# Interface variants of an antibody Fv against a putative pre-16S rRNA nuclease

The starting design was an antibody Fv that sat across strands and neighboring helices of a putative pre-16S rRNA nuclease from Gammaproteobacteria. All structures and binding outcomes were computed rather than measured.

Target: MAALRLLLGIDYGTKQIGVAVGQAITGQARELCTLKAQNGVPDWDKVQALINEWKPDAIVVGLPLNMDGTPSDMSARAEKFSRKLNGRFGVTVYTHDERLTTFEAKGERMARGGQKGSYRDNPVDAIAAALLLQGWLDEHPELLNV

Starting design: VH: QVQLQESGPGLVKPSETLSLTCTVSGFSVSDGYWHWVRQAPGKGLEWLGVIHNGDNTFYNTPFTSRLTISVDTSKNQFSLKLSSVTAADTAVYYCARDDLFPLDHWGQGTLVTVSS VL: EIVLTQSPDFQSVTPKEKVTITCRASQSVTALLHWYQQKPDQSPKLLIKHGSTLESGIPSRFSGSGSGTDFTLTINSLEAEDAATYYCQQSLDVPWTFGQGTKLEIK

Predicted starting complex, target first:
Amino acid sequence: MAALRLLLGIDYGTKQIGVAVGQAITGQARELCTLKAQNGVPDWDKVQALINEWKPDAIVVGLPLNMDGTPSDMSARAEKFSRKLNGRFGVTVYTHDERLTTFEAKGERMARGGQKGSYRDNPVDAIAAALLLQGWLDEHPELLNV
Amino acid sequence: QVQLQESGPGLVKPSETLSLTCTVSGFSVSDGYWHWVRQAPGKGLEWLGVIHNGDNTFYNTPFTSRLTISVDTSKNQFSLKLSSVTAADTAVYYCARDDLFPLDHWGQGTLVTVSS
Amino acid sequence: EIVLTQSPDFQSVTPKEKVTITCRASQSVTALLHWYQQKPDQSPKLLIKHGSTLESGIPSRFSGSGSGTDFTLTINSLEAEDAATYYCQQSLDVPWTFGQGTKLEIK
């Protein structure tokens, strides 16, 4: 079983797609960027460029399920997007249930958004991607080279 | 905009503790990834460790028993303590920030000599 | 521990020439390989990040290429101020490690 060392996290949206990067040895996710989307379709050349730059071992896509665990319209779109990622780029894609990300935890990380010293702001969607990727890393230590 | 500056004694006696502080400006020490790197005279660069989120640390293996990296958020500083030093610990010590993994900002470095 | 081996250790170069420095990792570092320039009595300065991305404010004569285990730093049309020691560094795995350095001198 190959160890996962570097991952991307995706907060899928129809207008914007948040991206994060995670490193297994530290168990930490970091905000990376936001991609624009039009009716749920990103510029696929920009997605390819991210994959080429980072060469992730896998991608984690968040599933915004309804609170009762049933599929929502957005979770169904996120699952479809996950299949497109795998089909277009041949990269392993996992999905992650976002129901347990608390409003307080998201608010606390967003309050630290807009950090100085990076040449990028930390937009809301990139923060959301980092939170879901962090949750996935915390739940899957057995799949990581730790 | 982000600036780092090391401070501390330039001379430390053998068996004592080397203690350095890095003052950060232009960025909150609470939100970054803060590294220490050293360079013995005429030698290459050696990574010592990192701290992030104020208390999550990783140290290079030879140093795990002697090295402590910590943060003081009230002063916007992070610090290095290296106990039980010998002449082999004589080096220029750098603090540095990583931004999505590369070390994009470095302090000026401070020479620490371990000598009787 | 991932060992980074640079080549050459030392090179004496003429201005305007193209210079190539290689870095070989003992195992894949994906694209988490970075290049630094260090002039005498100065701190290191980031040149290239993530294998090939030029850091803001670095002259375009510097470029990086490679992924996995084999990486190259290229200086097109060398200038006198490029005399320095160059280091590669990986950040995929703990401990983070540096190559042994490549010293460039002008002649």

Binder residues are marked HC (heavy chain) or LC (light chain), and unmarked residues belong to the target. Numbering is sequential along each chain.

In CDR-H3, HC L100 and HC F101 lay against a patch including V21, L32 and W54, while HC D98 formed a salt bridge with R30. CDR-H2 met T26 and Q28, and CDR-H1 reached R112 and Q115. The light chain covered R5, L6, Q23, I25 and E53 through K55.

## The light chain at I25 and W54

The design with HC D55E and LC V94I was predicted to bind better than the start. LC I94 kept valine's contact with I25, and its extra carbon may have fitted that nonpolar surface more fully. HC position 55 had no lasting contact before or after, though neither change was tested alone. This design became the reference, the best so far and the basis for further changes.

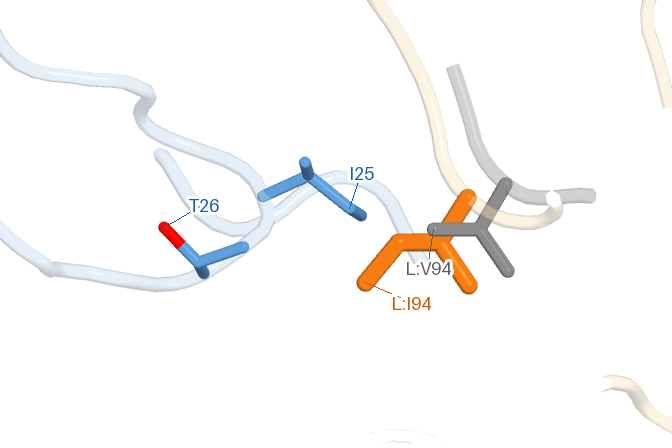
LC V94I near I25 and T26, with the old side chain gray, the new one orange and target residues blue. These views use one predicted model apiece and draw its polar contacts as dashes; the description keeps to bonds found in a majority of the models.

The predicted outcome of HC Y33Q, LC L32R and LC I94Q was a loss of binding. The Fv adopted a different pose, with HC Q33 against T26 instead of R30 and LC Q94 still on I25. LC R32 traded packing against W54 for hydrogen bonds to the target backbone and a salt bridge with D57. These polar bonds apparently did not repay the loss of nonpolar surface.

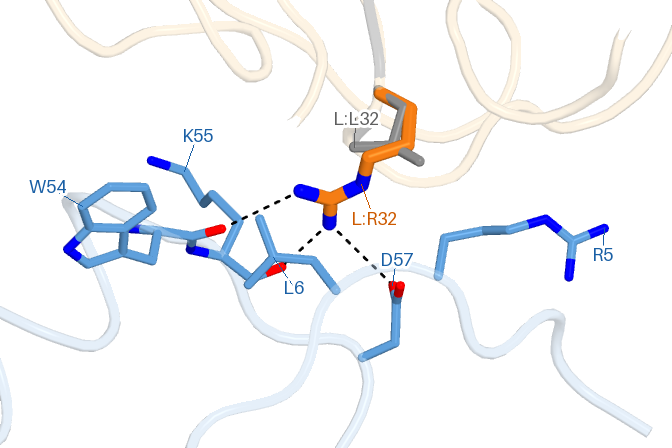
LC L32R near L6, W54, K55 and D57, with the old binder laid onto the new pose.

## The heavy chain around R30 and Q115

For HC E55M with HC D98L, the computed effect on target engagement was a large loss. The complex could not be modeled reliably. Leucine cannot form the salt bridge that HC D98 made with R30, a likelier cause than the change at HC position 55, which had no regular partner.

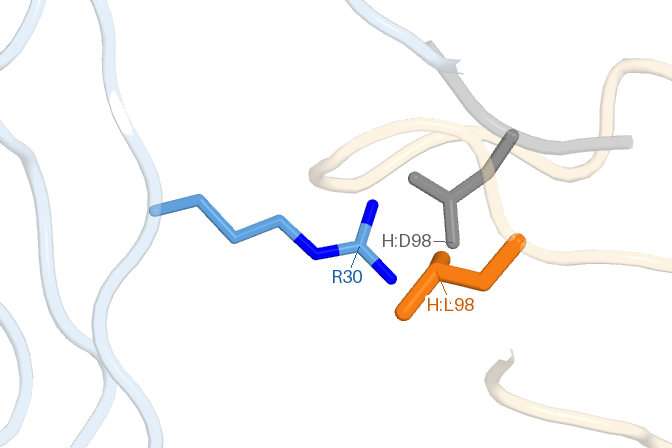
HC D98L beside R30.

With HC E55V and HC L100Y, the modeled complex seemed more loosely bound. HC V55 made no lasting contact. HC Y100 reached more residues than leucine and hydrogen-bonded to the E31 and Q115 backbones, but gave up W54. A nonpolar fit against W54 may have mattered more than the added contacts.

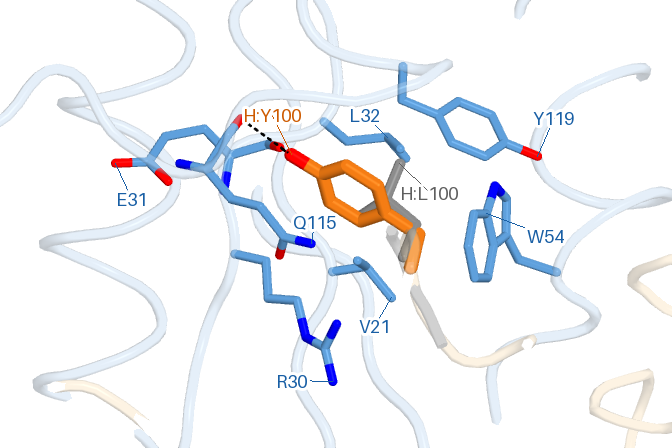
HC L100Y among R30, E31, L32, W54 and Q115.

The design with HC F27N and HC F58L was expected to bind more weakly than the reference. HC N27 only grazed Q115, where phenylalanine had rested, while HC L58 stayed on T26. Removing both aromatic rings probably thinned the packing.

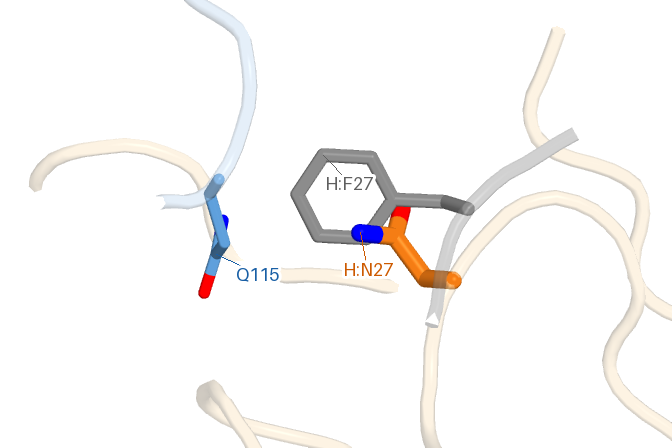
HC F27N beside Q115.

Introducing HC D31S and HC L100F sharply decreased predicted affinity. No dependable pose emerged. Serine removed a negative charge next to R112, and phenylalanine may have been too bulky for leucine's place among R30, L32 and W54.

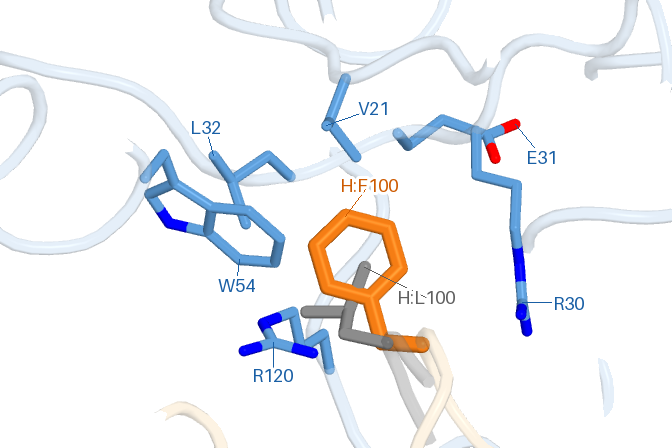
HC L100F near V21, R30, L32 and W54.

## CDR-H2 and CDR-L1 at T26 and K55

The design with HC N56R and LC T30S was predicted to bind better than the reference. LC S30 hydrogen-bonded to the K55 backbone, where threonine had only brushed the surface. HC R56, like asparagine, made only glancing contact, so the new bond was the more plausible contributor. Both changes entered the reference.

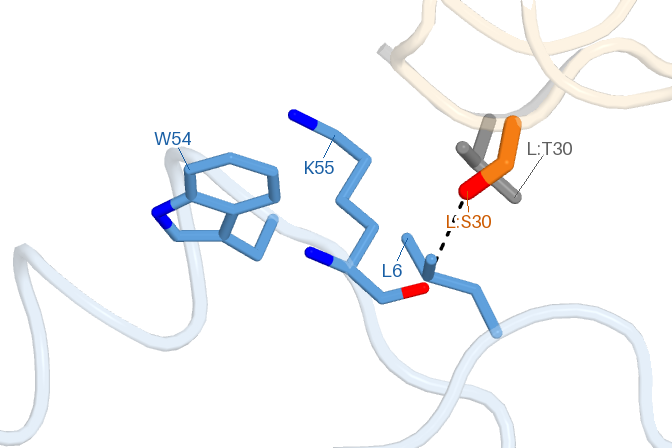
LC T30S near L6, W54 and K55.

The computed outcome of HC H52K, HC F58Y and LC A31P was a loss of binding. HC Y58 added a hydrogen bond to the T26 backbone, and LC P31 lay against L6, E53 and W54. However, HC K52 left T26 and placed a positive charge near R112, which lost its contacts with HC D31 and HC N53. That repulsion may have outweighed the additions.

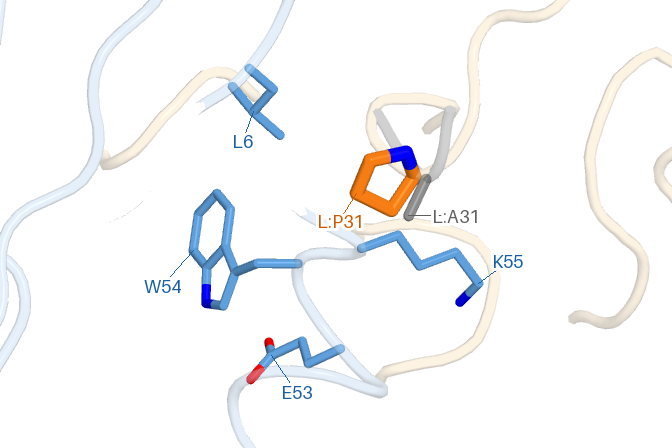
LC A31P near L6, E53, W54 and K55.

## CDR-H3 against V21, L32 and W54

For HC F27E with HC F101S, the predicted effect on engagement was a large loss. The Fv could not be placed with confidence. HC F101 had bridged V21, Q23, R30 and W54, a surface that small, polar serine presumably could not cover. The removal of the HC F27 ring from K116 may also have contributed.

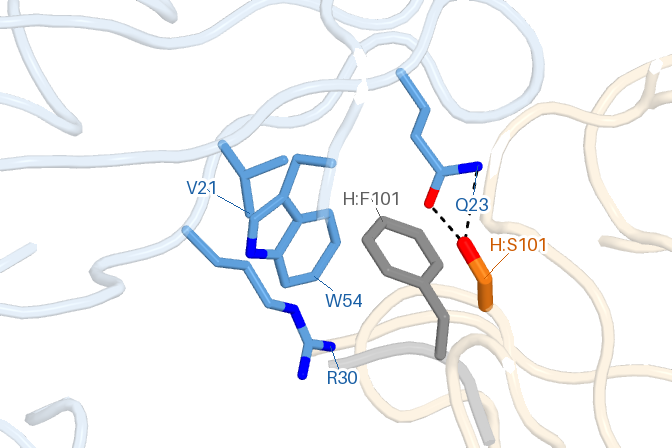
HC F101S among V21, Q23, R30 and W54.

With HC G32S and HC L100F, the modeled complex seemed far more loosely bound. HC S32 found no steady partner. HC F100 kept leucine's neighbors and added E31, but the pose shifted and R112 parted from HC D31 and HC N53. Both designs containing HC L100F had fared badly, suggesting that the ring fitted poorly.

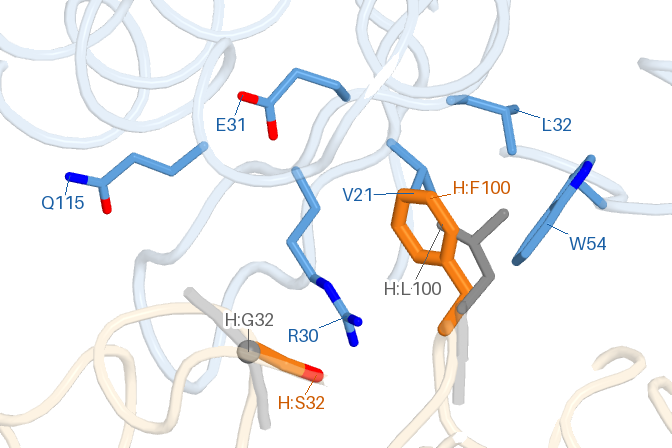
HC L100F and HC G32S with R30, E31, L32, W54 and Q115.

## The light-chain loops and the Q28 edge

The design with HC F27L, HC R56K and LC S91Y was expected to bind more weakly than the reference. HC K56 settled against Q28, and the LC Y91 backbone preserved the hydrogen bond to Q23. HC L27 lost phenylalanine's contact with K116, a possible cause, although tyrosine's bulk could also have mattered.

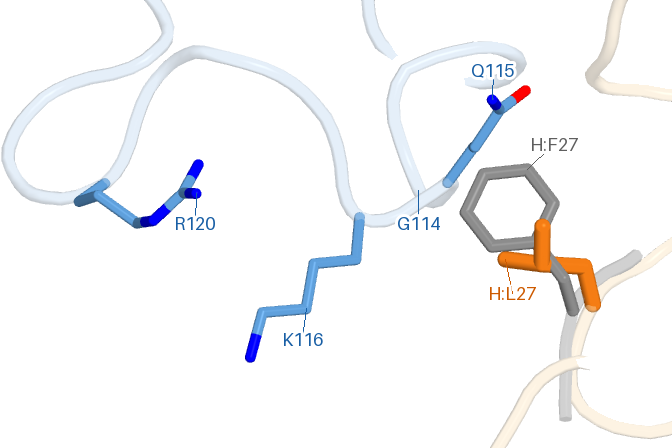
HC F27L near G114, Q115, K116 and R120.

Introducing HC R56N, LC A31P and LC W96Q increased predicted affinity. LC P31 exchanged alanine's contact with K55 for L6, E53 and W54, a partly nonpolar surface suited to its compact ring. The restored HC N56 rested on Q28, while LC Q96 lost tryptophan's faint contact with Q23. The gain came despite the loss of the LC S30 hydrogen bond and could not be assigned to one change. All three entered the reference.

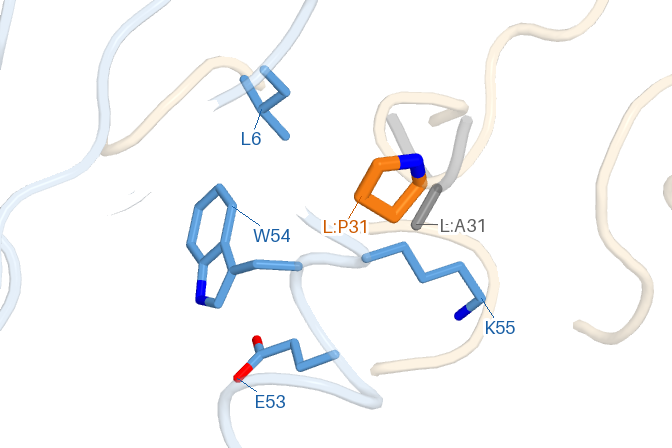
LC A31P beside L6, E53, W54 and K55.

## The base of CDR-H3

The design with HC Y33L, HC N56G and HC R97Y was predicted to bind worse than the reference. HC L33 stayed on R30, and HC position 97 remained without a stable partner. HC G56 scarcely reached Q28, while HC H52 and HC N53 also lost packing, so glycine may have loosened CDR-H2.

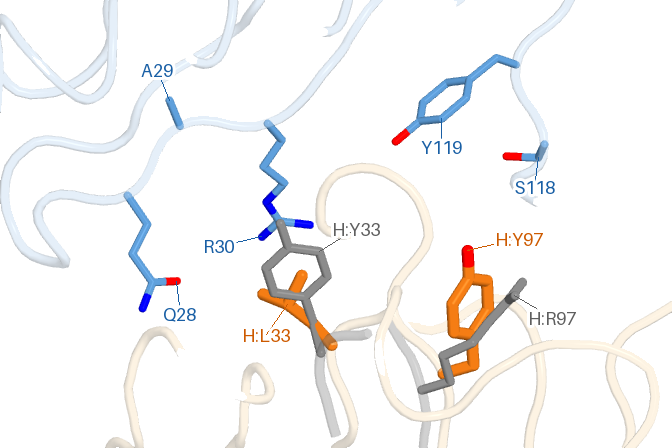
HC Y33L and HC R97Y with Q28, R30, S118 and Y119.

The computed outcome of HC R97K with HC F101R was a large loss of binding. No reliable pose was obtained. Lysine conserved the charge at HC position 97, so the likelier cause was HC R101, which replaced an aromatic ring with a positive charge beside R30 and W54.

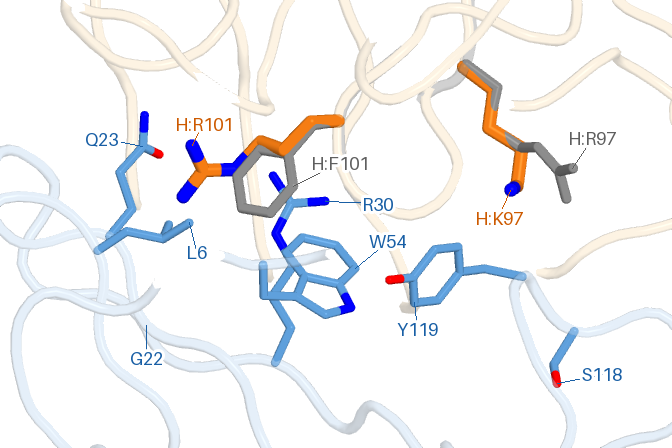
HC F101R and HC R97K near Q23, R30, W54 and Y119, with the variant laid onto the earlier design's pose.

For HC R97L with LC S28E, predicted engagement showed no real change. HC L97 gained contact with Y119, whereas LC E28 lost the backbone hydrogen bond to R5 and only skimmed it, despite their opposite charges. The effects may have canceled, and the reference was retained.

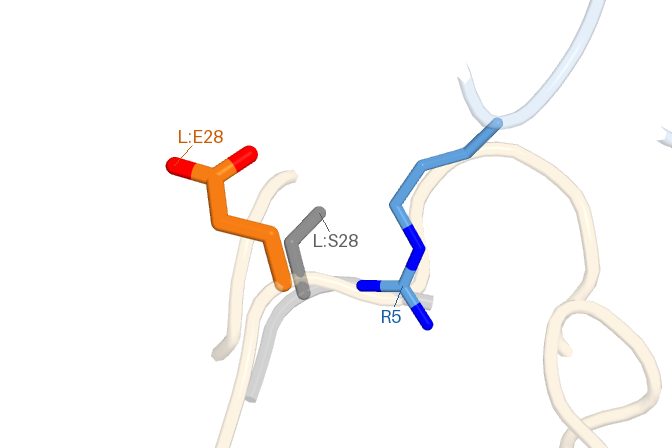
LC S28E beside R5.

## The stretch from T26 to R30

With HC F58I, HC D99E and HC L100D, the modeled complex seemed much more loosely bound. HC I58 kept T26 but lost Q28, and the HC E99 backbone hydrogen-bonded to R30. HC D100 lost L32 and W54, probably because a short, charged side chain suited those nonpolar residues poorly.

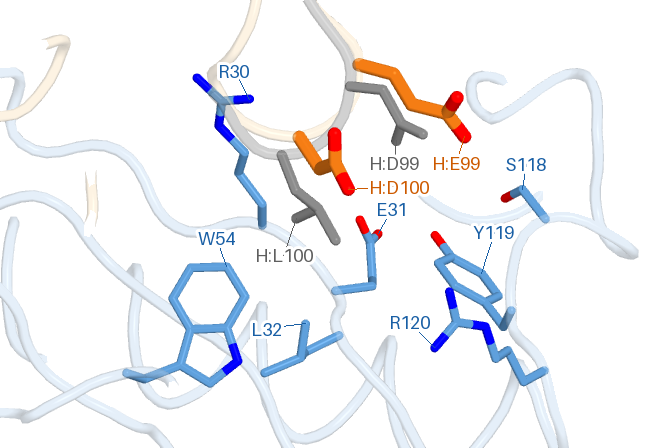
HC L100D and HC D99E near R30, E31, L32 and W54.

The design with HC F58S, HC D98T and LC S30T was expected to bind far more weakly than the reference. HC S58 lost T26 and Q28, and HC T98 lost the R30 salt bridge. HC D99 paired with R30 instead and LC T30 rested on K55, but these contacts apparently did not compensate.

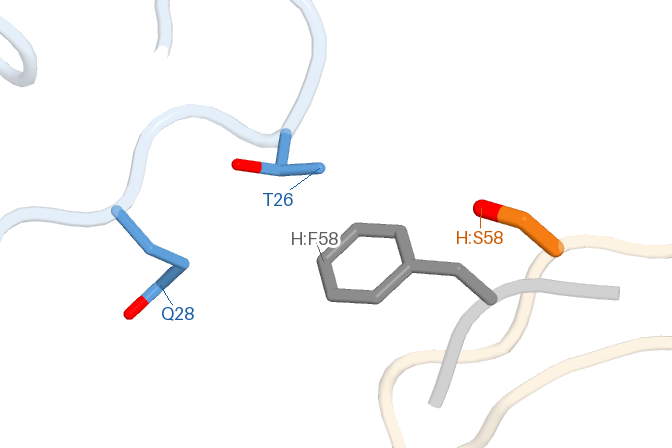
HC F58S beside T26 and Q28.

## The whole interface

The best design overall was the reference formed by HC R56N, LC A31P and LC W96Q. It differed from the start by HC D55E, LC T30S, LC A31P, LC V94I and LC W96Q. Its interface was modeled with confidence, and its predicted binding was far better than the start's.

Final design: VH: QVQLQESGPGLVKPSETLSLTCTVSGFSVSDGYWHWVRQAPGKGLEWLGVIHNGENTFYNTPFTSRLTISVDTSKNQFSLKLSSVTAADTAVYYCARDDLFPLDHWGQGTLVTVSS VL: EIVLTQSPDFQSVTPKEKVTITCRASQSVSPLLHWYQQKPDQSPKLLIKHGSTLESGIPSRFSGSGSGTDFTLTINSLEAEDAATYYCQQSLDIPQTFGQGTKLEIK

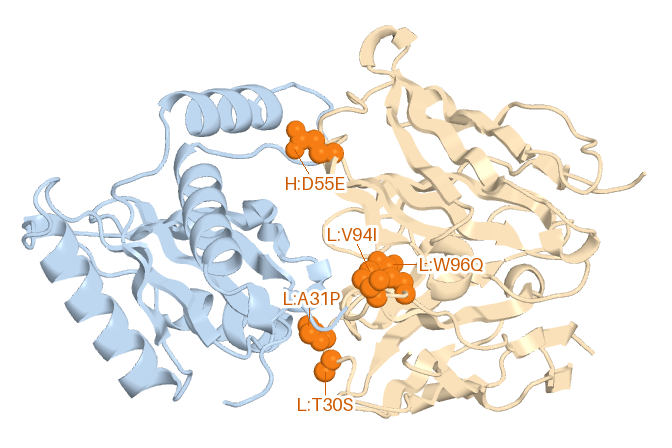
The final complex, with the target pale blue, the binder pale orange and side chains that differ from the start as orange spheres.

Because changes came in groups, the preferences of single positions remained inferences. The predictions favored a CDR-H3 with leucine at HC 100 against L32 and W54, phenylalanine at HC 101 against V21 and W54, and aspartate at HC 98 paired with R30. Around this core, they favored aromatic rings at HC 27, HC 33 and HC 58, and compact nonpolar residues at LC 31 and LC 94, facing L6 and I25 respectively. They disfavored aromatic or acidic residues at HC 100, small polar or basic residues at HC 101, removal of the HC 98 charge, and a positive charge near R112.